Interviewer: The target is a DNA-binding helix-turn-helix protein from Mobiluncus mulieris.

Target sequence: MGRHKPITEAATKDALAILGGQVRTARTNQQWSRAQLAALAGCSPRTIASLETGSPTVSIGTAIEVMRVLGIPLFGTDDPVSLARLKASTERYVALLPARVHAKTKLDNDF

Starting nanobody, numbered sequentially: QVQLQESGGGLVQAGGSLRLSCAASERISRFIAMGWFRQAPGREREFLAQIVTRTGSTYYAESVKDRTTISRDNAKNTVYLEMNNLNADDTGIYFCAAYRASSSYYGGGFRYWGQGTQVTVSS

Computed backbone of the complex, before any changes:
Amino acid sequence: MGRHKPITEAATKDALAILGGQVRTARTNQQWSRAQLAALAGCSPRTIASLETGSPTVSIGTAIEVMRVLGIPLFGTDDPVSLARLKASTERYVALLPARVHAKTKLDNDF
Amino acid sequence: QVQLQESGGGLVQAGGSLRLSCAASERISRFIAMGWFRQAPGREREFLAQIVTRTGSTYYAESVKDRTTISRDNAKNTVYLEMNNLNADDTGIYFCAAYRASSSYYGGGFRYWGQGTQVTVSS
Repeated sequence: MGRHKPITEAATKDALAILGGQVRTARTNQQWSRAQLAALAGCSPRTIASLETGSPTVSIGTAIEVMRVLGIPLFGTDDPVSLARLKASTERYVALLPARVHAKTKLDNDF
Repeated sequence: QVQLQESGGGLVQAGGSLRLSCAASERISRFIAMGWFRQAPGREREFLAQIVTRTGSTYYAESVKDRTTISRDNAKNTVYLEMNNLNADDTGIYFCAAYRASSSYYGGGFRYWGQGTQVTVSS
């Protein structure tokens, strides 16, 4: 009966198109062929083409590595030291989270 | 502030080989990639090869891939180009180049260049 539904949410499609456009723009401005960029990022030229067209099937790890090698900011920075600081801050916050969320248990203690 | 220095050029006989070195003034692992280009008299600068400095992954121009090797030695901050079966068309100035990622979109990829070393292939 059903076919596998593609990603149809406009905001998601828009975000993928923006990311793909940023990759294509940076690659073009830096005069890399797709094959050259693929070699820099450790992926295939076909993967670069998919990423540039906003395909939802490119792994997030690959997309992030392509952005890193192009110098596209990640979480507002292209500086590895700033990114490491943000990671450490995120890990401290996560360490304070409860181990699980209890659907039927109310927190009756103060914080 | 980044300085790249090529060496190993000179006169080579046709059918021979060359081995060029490029020494960097800073750790080459701070670049995403380094590469080699050449420029023959009256021609535009031509890409030959690139290497990802941390992983050693390489990419070659189609015209030279069968006889060319790029390599690096991170401990010596040096990248090498080896090319075999030289002919007269291989005569030119060979340049080392380096790429460091930047949030600027106004760069042309490889931003840092050496002065070049002359290679002349005689018959």

Designer: Every structure and binding effect here is a computational prediction, not a measurement.

Interviewer: The first design is Y99V+S102I+S103D+Y105I, in the binder's CDR3. Tyr99 lies against target Gln30 and Trp32, hydrogen bonding to Gln30 and the Val69 backbone. Ser102 grazes target Leu70, Gly71 and Asp78, Ser103 meets Pro73 and hydrogen bonds to Asp78, and Tyr105 rests on Ala26. What happens to complex formation?

Designer: It is predicted to be strongly disfavoured, and no reliable pose emerges. Valine cannot make tyrosine's side-chain hydrogen bonds, and aspartate may repel target Asp78, though neither is tested alone.

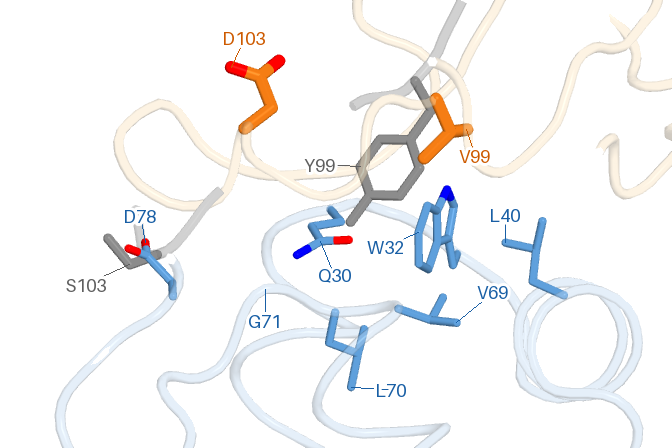
Y99V and S103D near target Gln30, Trp32, Val69 and Asp78, with old side chains gray, new ones orange and target residues blue. Throughout, dashed lines are the polar contacts of just the one model drawn; the description keeps to bonds found in a majority of the models.

Interviewer: Could S103H+Y105L, replacing the binder's contacts with target Pro73, Asp78 and Ala26, give a tighter hold?

Designer: No, the predicted hold is looser. His103 still meets target Pro73 but loses its bonds to Asp78, while the Leu105 backbone bonds to target Asn29. The small serine probably suits that acidic loop residue better.

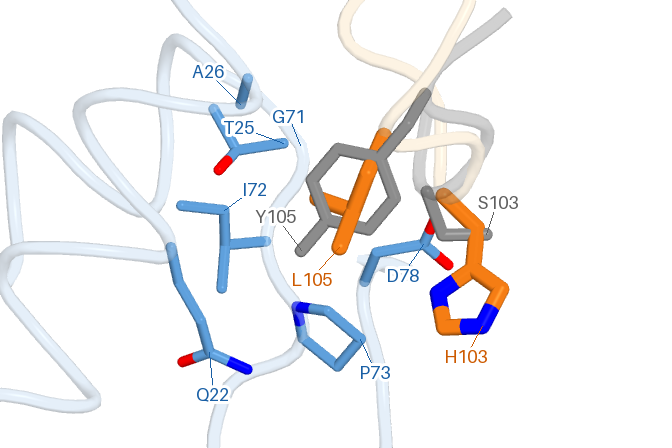
S103H and Y105L with target Ala26, Pro73 and Asp78.

Interviewer: In I32Y+V52F+S102T+F110Y, CDR1's Ile32 touches target Val69, CDR2's Val52 touches Leu40, Ser102 is peripheral, and CDR3's Phe110 meets Trp32. Is affinity likely to rise or fall?

Designer: It is predicted to fall sharply, leaving the binder's placement uncertain. Aromatic rings at 32 and 52 may crowd the target's helices.

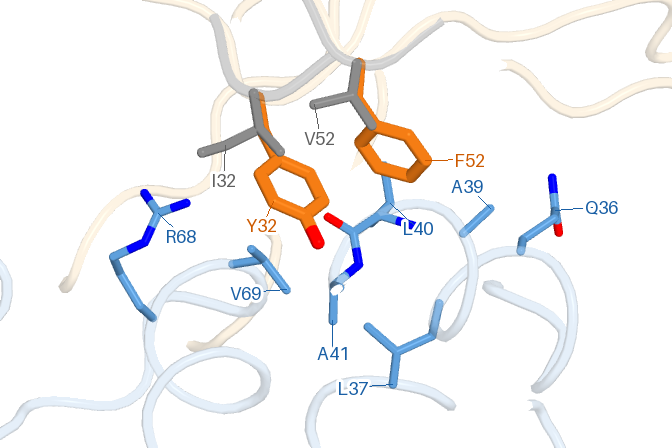
I32Y and V52F laid onto the earlier pose, beside target Leu40 and Val69.

Interviewer: True or false: I32M+F110M, changing the partners of target Val69 and Trp32, would favour binding over the best design so far.

Designer: False; predicted binding is far worse, with no dependable pose. Methionine is hydrophobic, but its flexible chain may substitute poorly for a branched side chain or a flat ring.

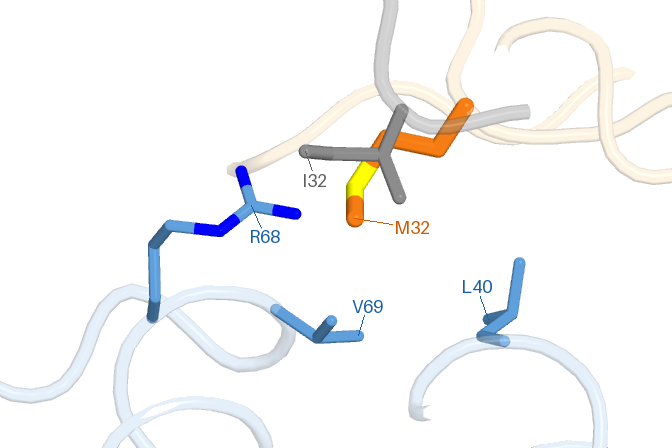
I32M beside target Leu40, Arg68 and Val69.

Interviewer: Predict the effect of V52S+Y59W. In CDR2, Val52 meets target Leu40, and Tyr59 lies along helical Ala35, Gln36 and Ala39.

Designer: Complex formation is predicted to be heavily disfavoured, without a settled pose. Serine may be too short to reach target Leu40, or tryptophan too broad for that helix face.

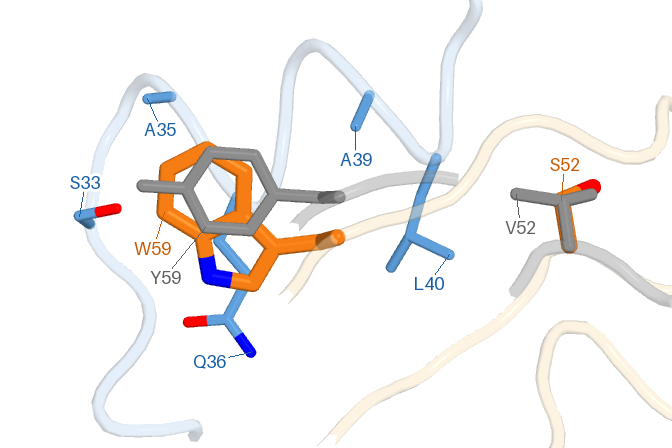
V52S and Y59W with target Ala35, Gln36, Ala39 and Leu40.

Interviewer: Could S57D+Y59F+G109L+F110Y tighten the hold? Ser57 skims target Ala39, Tyr59 covers the same helix, Gly109 bonds backbone to backbone with target Gln30, and Phe110 meets Trp32.

Designer: No, the modelled hold is much looser and the pose unresolved. Even conservative aromatic swaps come here with a new charge and a lost glycine. Leucine at 109 may hinder the backbone's approach to target Gln30.

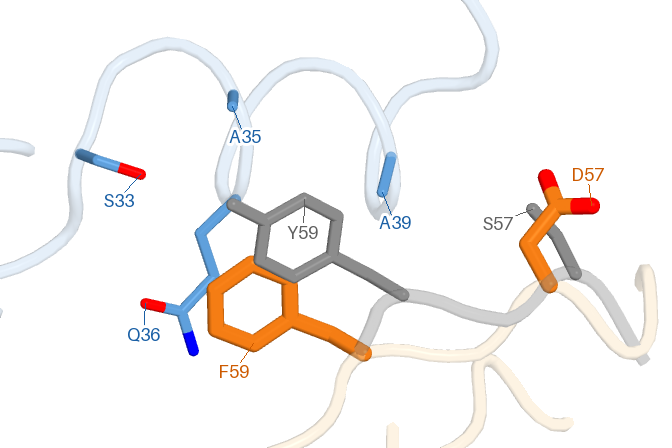
S57D and Y59F beside target Ala35, Gln36 and Ala39.

Interviewer: Assess V52I+S57V+Y99H+S103M. Val52 and Ser57 face target Leu40 and Ala39, Tyr99 engages Gln30, Trp32 and Val69, and Ser103 holds Asp78.

Designer: A large affinity loss is predicted, with no trustworthy complex. Methionine lacks serine's hydroxyl for target Asp78, a plausible cost, but the other mutations cannot be judged separately.

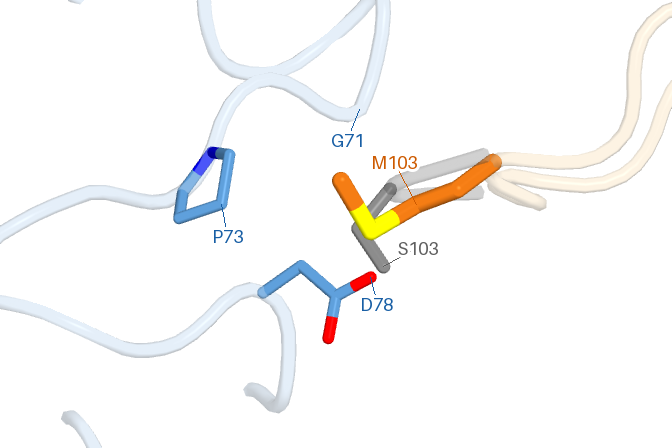
S103M laid onto the earlier pose, near target Gly71, Pro73 and Asp78.

Interviewer: True or false: Y59A+Y99E+S103R+S104N would favour binding. Tyr59 covers target Ala35, Gln36 and Ala39, Tyr99 meets Trp32, Ser103 bonds to Asp78, and Ser104 has no lasting contact.

Designer: False; binding is predicted to suffer greatly, and no clear pose remains. Arginine could in principle pair with target Asp78, but removing both tyrosine rings and putting a charge beside target Trp32 may outweigh any benefit.

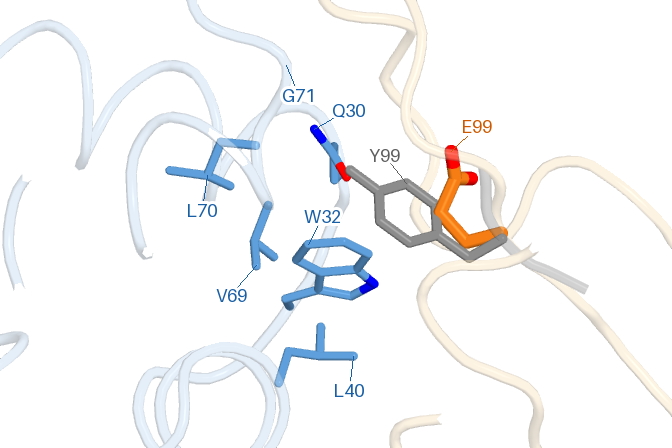
Y99E among target Gln30, Trp32 and Val69.

Interviewer: What does Y59D+S102R+G109D+F110L do to complex formation? It replaces the rings on target Ala39 and Trp32, the glycine bonded to Gln30, and a serine brushing Asp78.

Designer: It is predicted to be strongly disfavoured, with no credible docking. Aspartate is probably a poor cover for the target's alanines, and leucine offers its Trp32 no aromatic face.

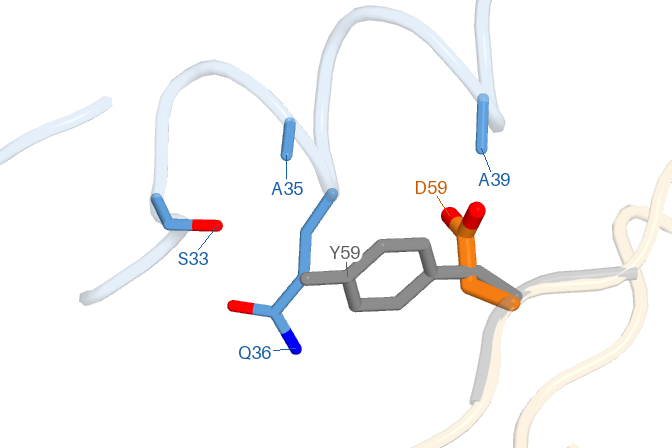
Y59D laid onto the earlier pose, beside target Ala35, Gln36 and Ala39.

Interviewer: Could R30S+A101P give a tighter hold? CDR1's Arg30 makes no consistent contact, and CDR3's Ala101 lightly brushes target Arg68 through Gly71.

Designer: No, the predicted hold stays similar, so neither mutation is kept. Ser30 remains unengaged. Pro101 settles against target Gly71, but binder Ser103 loses its packing on Pro73 and Asp78 and its side-chain bond to Asp78. Gain and loss may cancel.

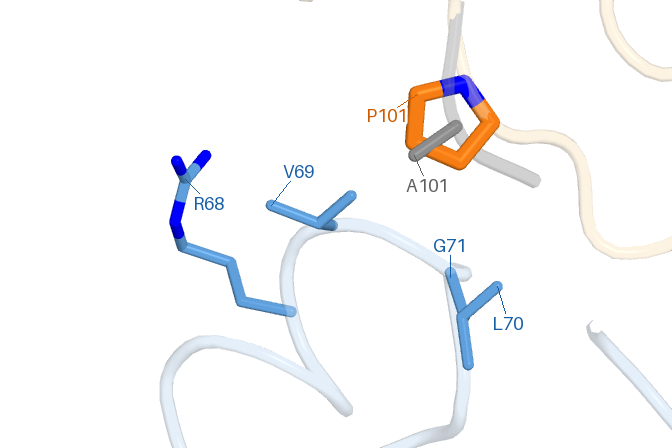
A101P beside target Arg68, Val69, Leu70 and Gly71.

Interviewer: Is Y99H+F110W likely to gain or lose affinity? Both binder rings touch target Trp32, and Tyr99 also bonds to Gln30 and the Val69 backbone.

Designer: It is predicted to gain, and becomes the best design so far. His99 gives up target Gln30 but keeps Trp32 and the Val69 bond, while Trp110 also lies against Trp32. A smaller ring beside a larger one may fit around that loop tryptophan better. Y99H appeared earlier in a much weaker design, so its companions matter.

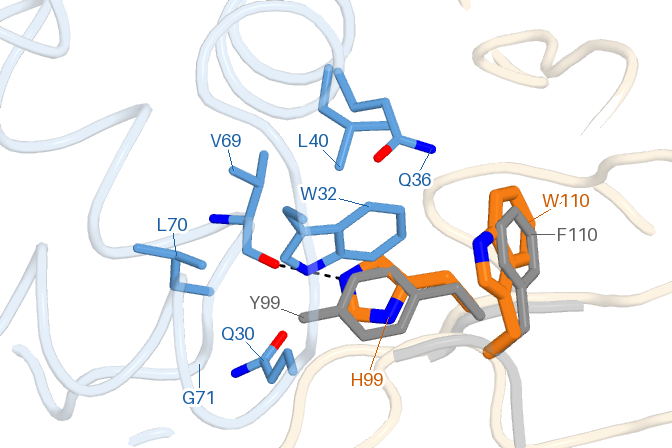
Y99H and F110W around target Gln30, Trp32 and Val69.

Interviewer: True or false: adding Y59I+A101G+G107D+G108Y would favour binding. Tyr59 lines the target's Gln36 helix, Ala101 now rests on Val69, and the CDR3 glycines skim target Asn29 and Gln30.

Designer: False; predicted binding is much poorer, and the pose is indeterminate. Losing the ring at 59 and the methyl at 101 could thin the packing, while replacing the glycines may reshape CDR3.

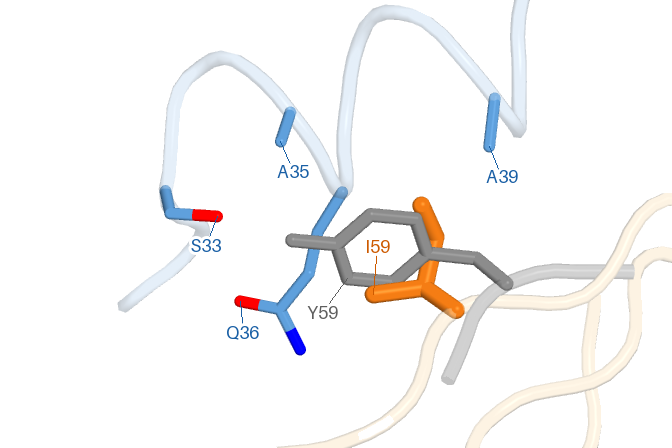
Y59I beside target Ala35, Gln36 and Ala39.

Interviewer: Predict the outcome of V52N+S57M+Y105W+G108S. Val52 meets target Leu40, Ser57 grazes Ala39, Tyr105 now has no stable contact, and Gly108 skims Asn29 and Gln30.

Designer: Complex formation is predicted to be favoured, making this the best design so far, with all four mutations carried forward. Asn52 hydrogen bonds to the target's Leu40 backbone, and Met57 reaches target Ala39 and Gly42. Binder Ala33 now touches Leu40, and binder Gln50 adds a side-chain bond to target Gln36. Trp105 stays unengaged, and Ser108 only brushes target Asn29 through Gln31. A closer fit along the helix is the likeliest reason, though no mutation is isolated.

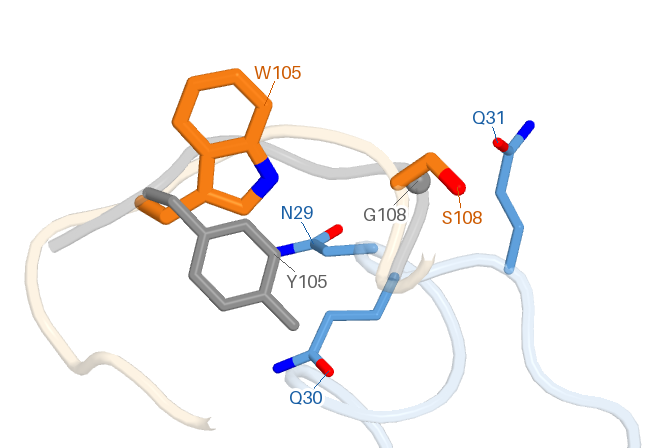
G108S and Y105W, with target Asn29, Gln30 and Gln31.

Interviewer: Could Q50L+S103N tighten the hold further? CDR2's Gln50 bonds to the side chain and backbone of target Gln36, and Ser103 bonds to Asp78.

Designer: No, a far looser hold is predicted, with no convincing pose. Leucine cannot replace glutamine's hydrogen bonds, and asparagine, though polar, may not reproduce serine's geometry.

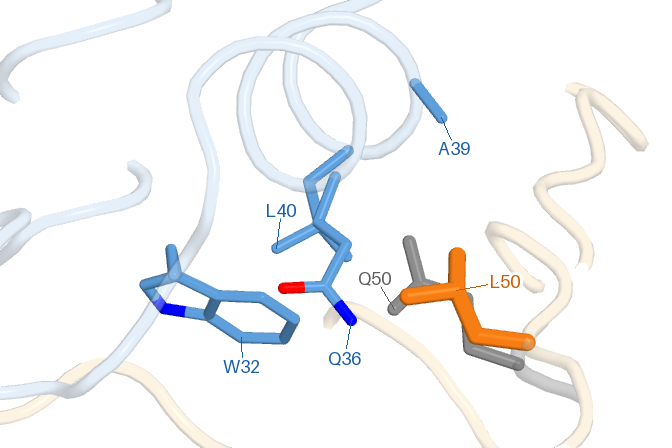
Q50L near target Trp32, Gln36, Ala39 and Leu40.

Interviewer: Assess I32V+R54K+M57R+G109M. Ile32 touches target Val69, CDR2's Arg54 has no regular partner, Met57 covers target Ala39 and Gly42, and Gly109 bonds to Gln30.

Designer: Predicted affinity drops steeply, and the binder has no definite placement. Valine shortens a hydrophobic contact, arginine brings charge to a nonpolar patch, and methionine may obstruct the backbone bond. Any could contribute.

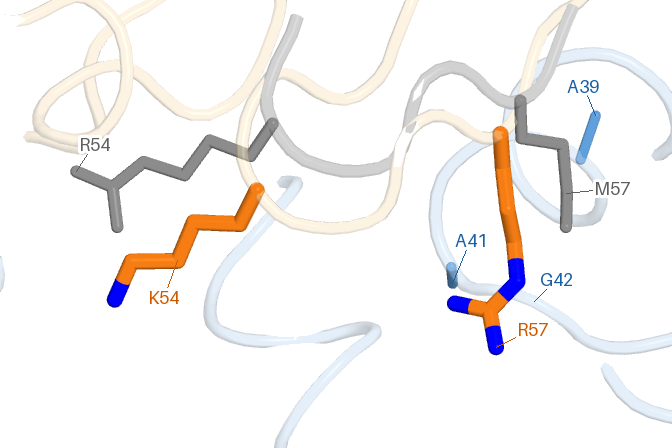
M57R and R54K with target Ala39, Ala41 and Gly42.

Interviewer: True or false: M57L+Y59L+H99V+W110F would favour binding. Met57 and Tyr59 share target Ala39, while His99 and Trp110 share Trp32, with His99 also bonding to Val69.

Designer: False; it is predicted to disfavour binding severely, leaving no reliable complex. Hydrophobicity alone seems insufficient: the rings at 59 and 99 disappear, along with histidine's hydrogen bond.

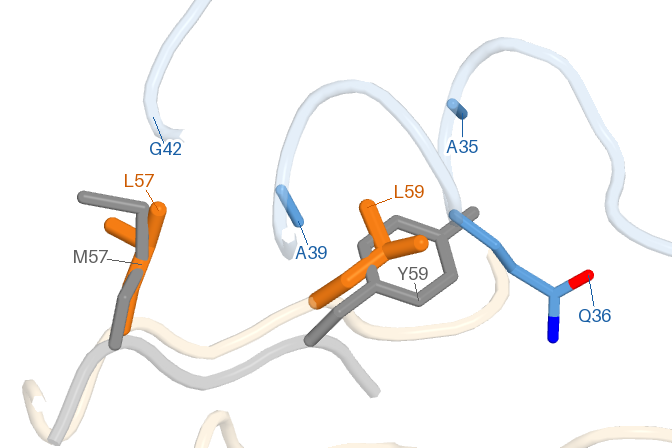
M57L and Y59L along target Ala35, Gln36, Ala39 and Gly42.

Interviewer: How does I32Y+H99N+A101N+W110V affect complex formation? Ile32 meets target Val69, Ala101 now only grazes Arg68 through Gly71, and His99 and Trp110 flank Trp32.

Designer: It is predicted to be greatly disfavoured, with the pose in doubt. Asparagine can hydrogen bond, but target Trp32 loses both aromatic partners, and tyrosine may crowd Val69.

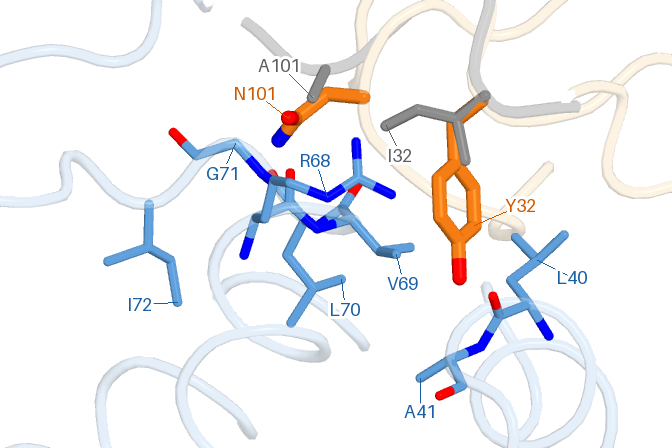
I32Y and A101N laid onto the earlier pose, near target Arg68, Val69 and Gly71.

Interviewer: Could H99Y+G109S give a tighter hold? His99 engages target Trp32 and Val69, and Gly109 pairs with the Gln30 backbone.

Designer: No, the computed hold is looser. Tyr99 keeps those contacts and regains its bond to target Gln30, but Ser109 loses the backbone pairing and only grazes Gln30. Even a small side chain may disturb this glycine position, although tyrosine might also fit less well beside binder Trp110.

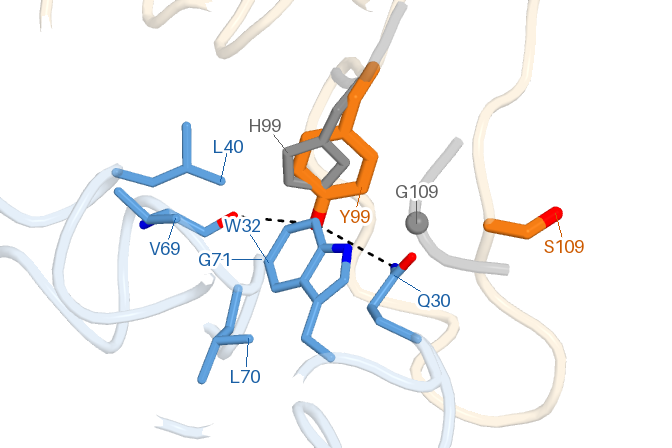
H99Y and G109S with target Gln30, Trp32 and Val69.

Interviewer: Is Y59P+S108D likely to gain or lose affinity? Tyr59 lies on target Ala35, Gln36 and Ala39, and Ser108 brushes Asn29 through Gln31.

Designer: A large loss is predicted, without a well-defined pose. Proline removes the aromatic surface and may distort the binder's backbone; the aspartate's share is unknown.

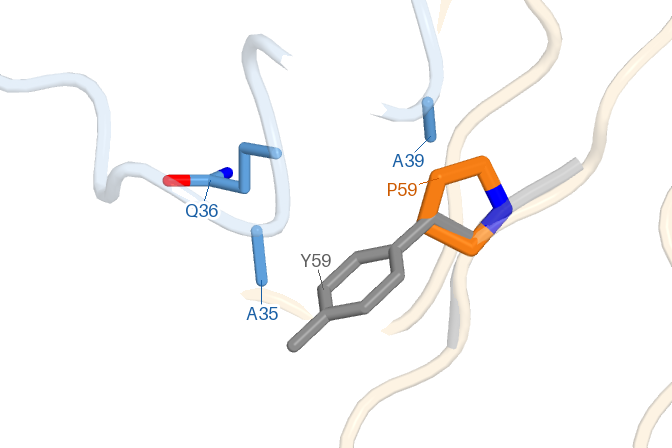
Y59P laid onto the earlier pose, beside target Ala35, Gln36 and Ala39.

Interviewer: Which design is best overall?

Designer: The one carrying V52N+S57M+Y99H+Y105W+G108S+F110W, which has a confidently modelled interface and is predicted to bind far better than the starting nanobody.

Its sequence is: QVQLQESGGGLVQAGGSLRLSCAASERISRFIAMGWFRQAPGREREFLAQINTRTGMTYYAESVKDRTTISRDNAKNTVYLEMNNLNADDTGIYFCAAHRASSSWYGSGWRYWGQGTQVTVSS

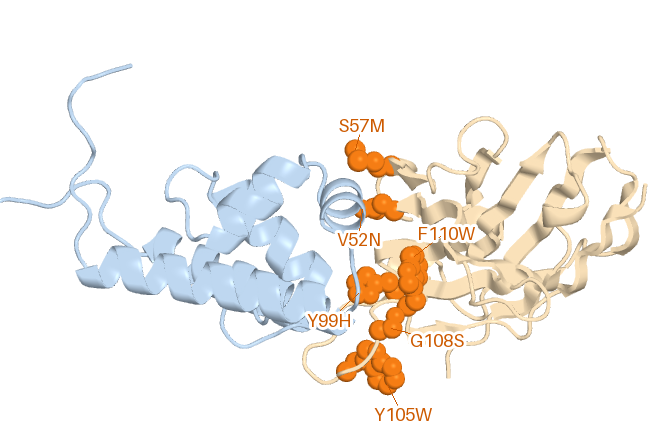
The whole final complex, with the target pale blue, the binder pale orange and side chains that differ from the start as orange spheres.

Interviewer: What does this target want from a binder?

Designer: Along the target helix from Ala35 to Leu40, the predictions favour mixed chemistry. Binder Gln50 and Asn52 supply amides for hydrogen bonds, while Ala33, Met57 and Tyr59 supply packing surface. Around target Trp32 they favour the aromatic pair His99 and Trp110, with the histidine also bonding to the Val69 backbone and binder Ile32 resting on Val69. They also favour glycine at binder position 109 for backbone pairing with target Gln30, and serine's small hydroxyl at 103 for target Asp78.

They argue against stripping the rings from 59, 99 or 110, enlarging 103 or 109, and placing charges on the nonpolar patches. Every design replacing binder Ile32, Tyr59, Ser103 or Gly109 is predicted to bind worse, but mutations always come in groups, so these preferences remain inferences.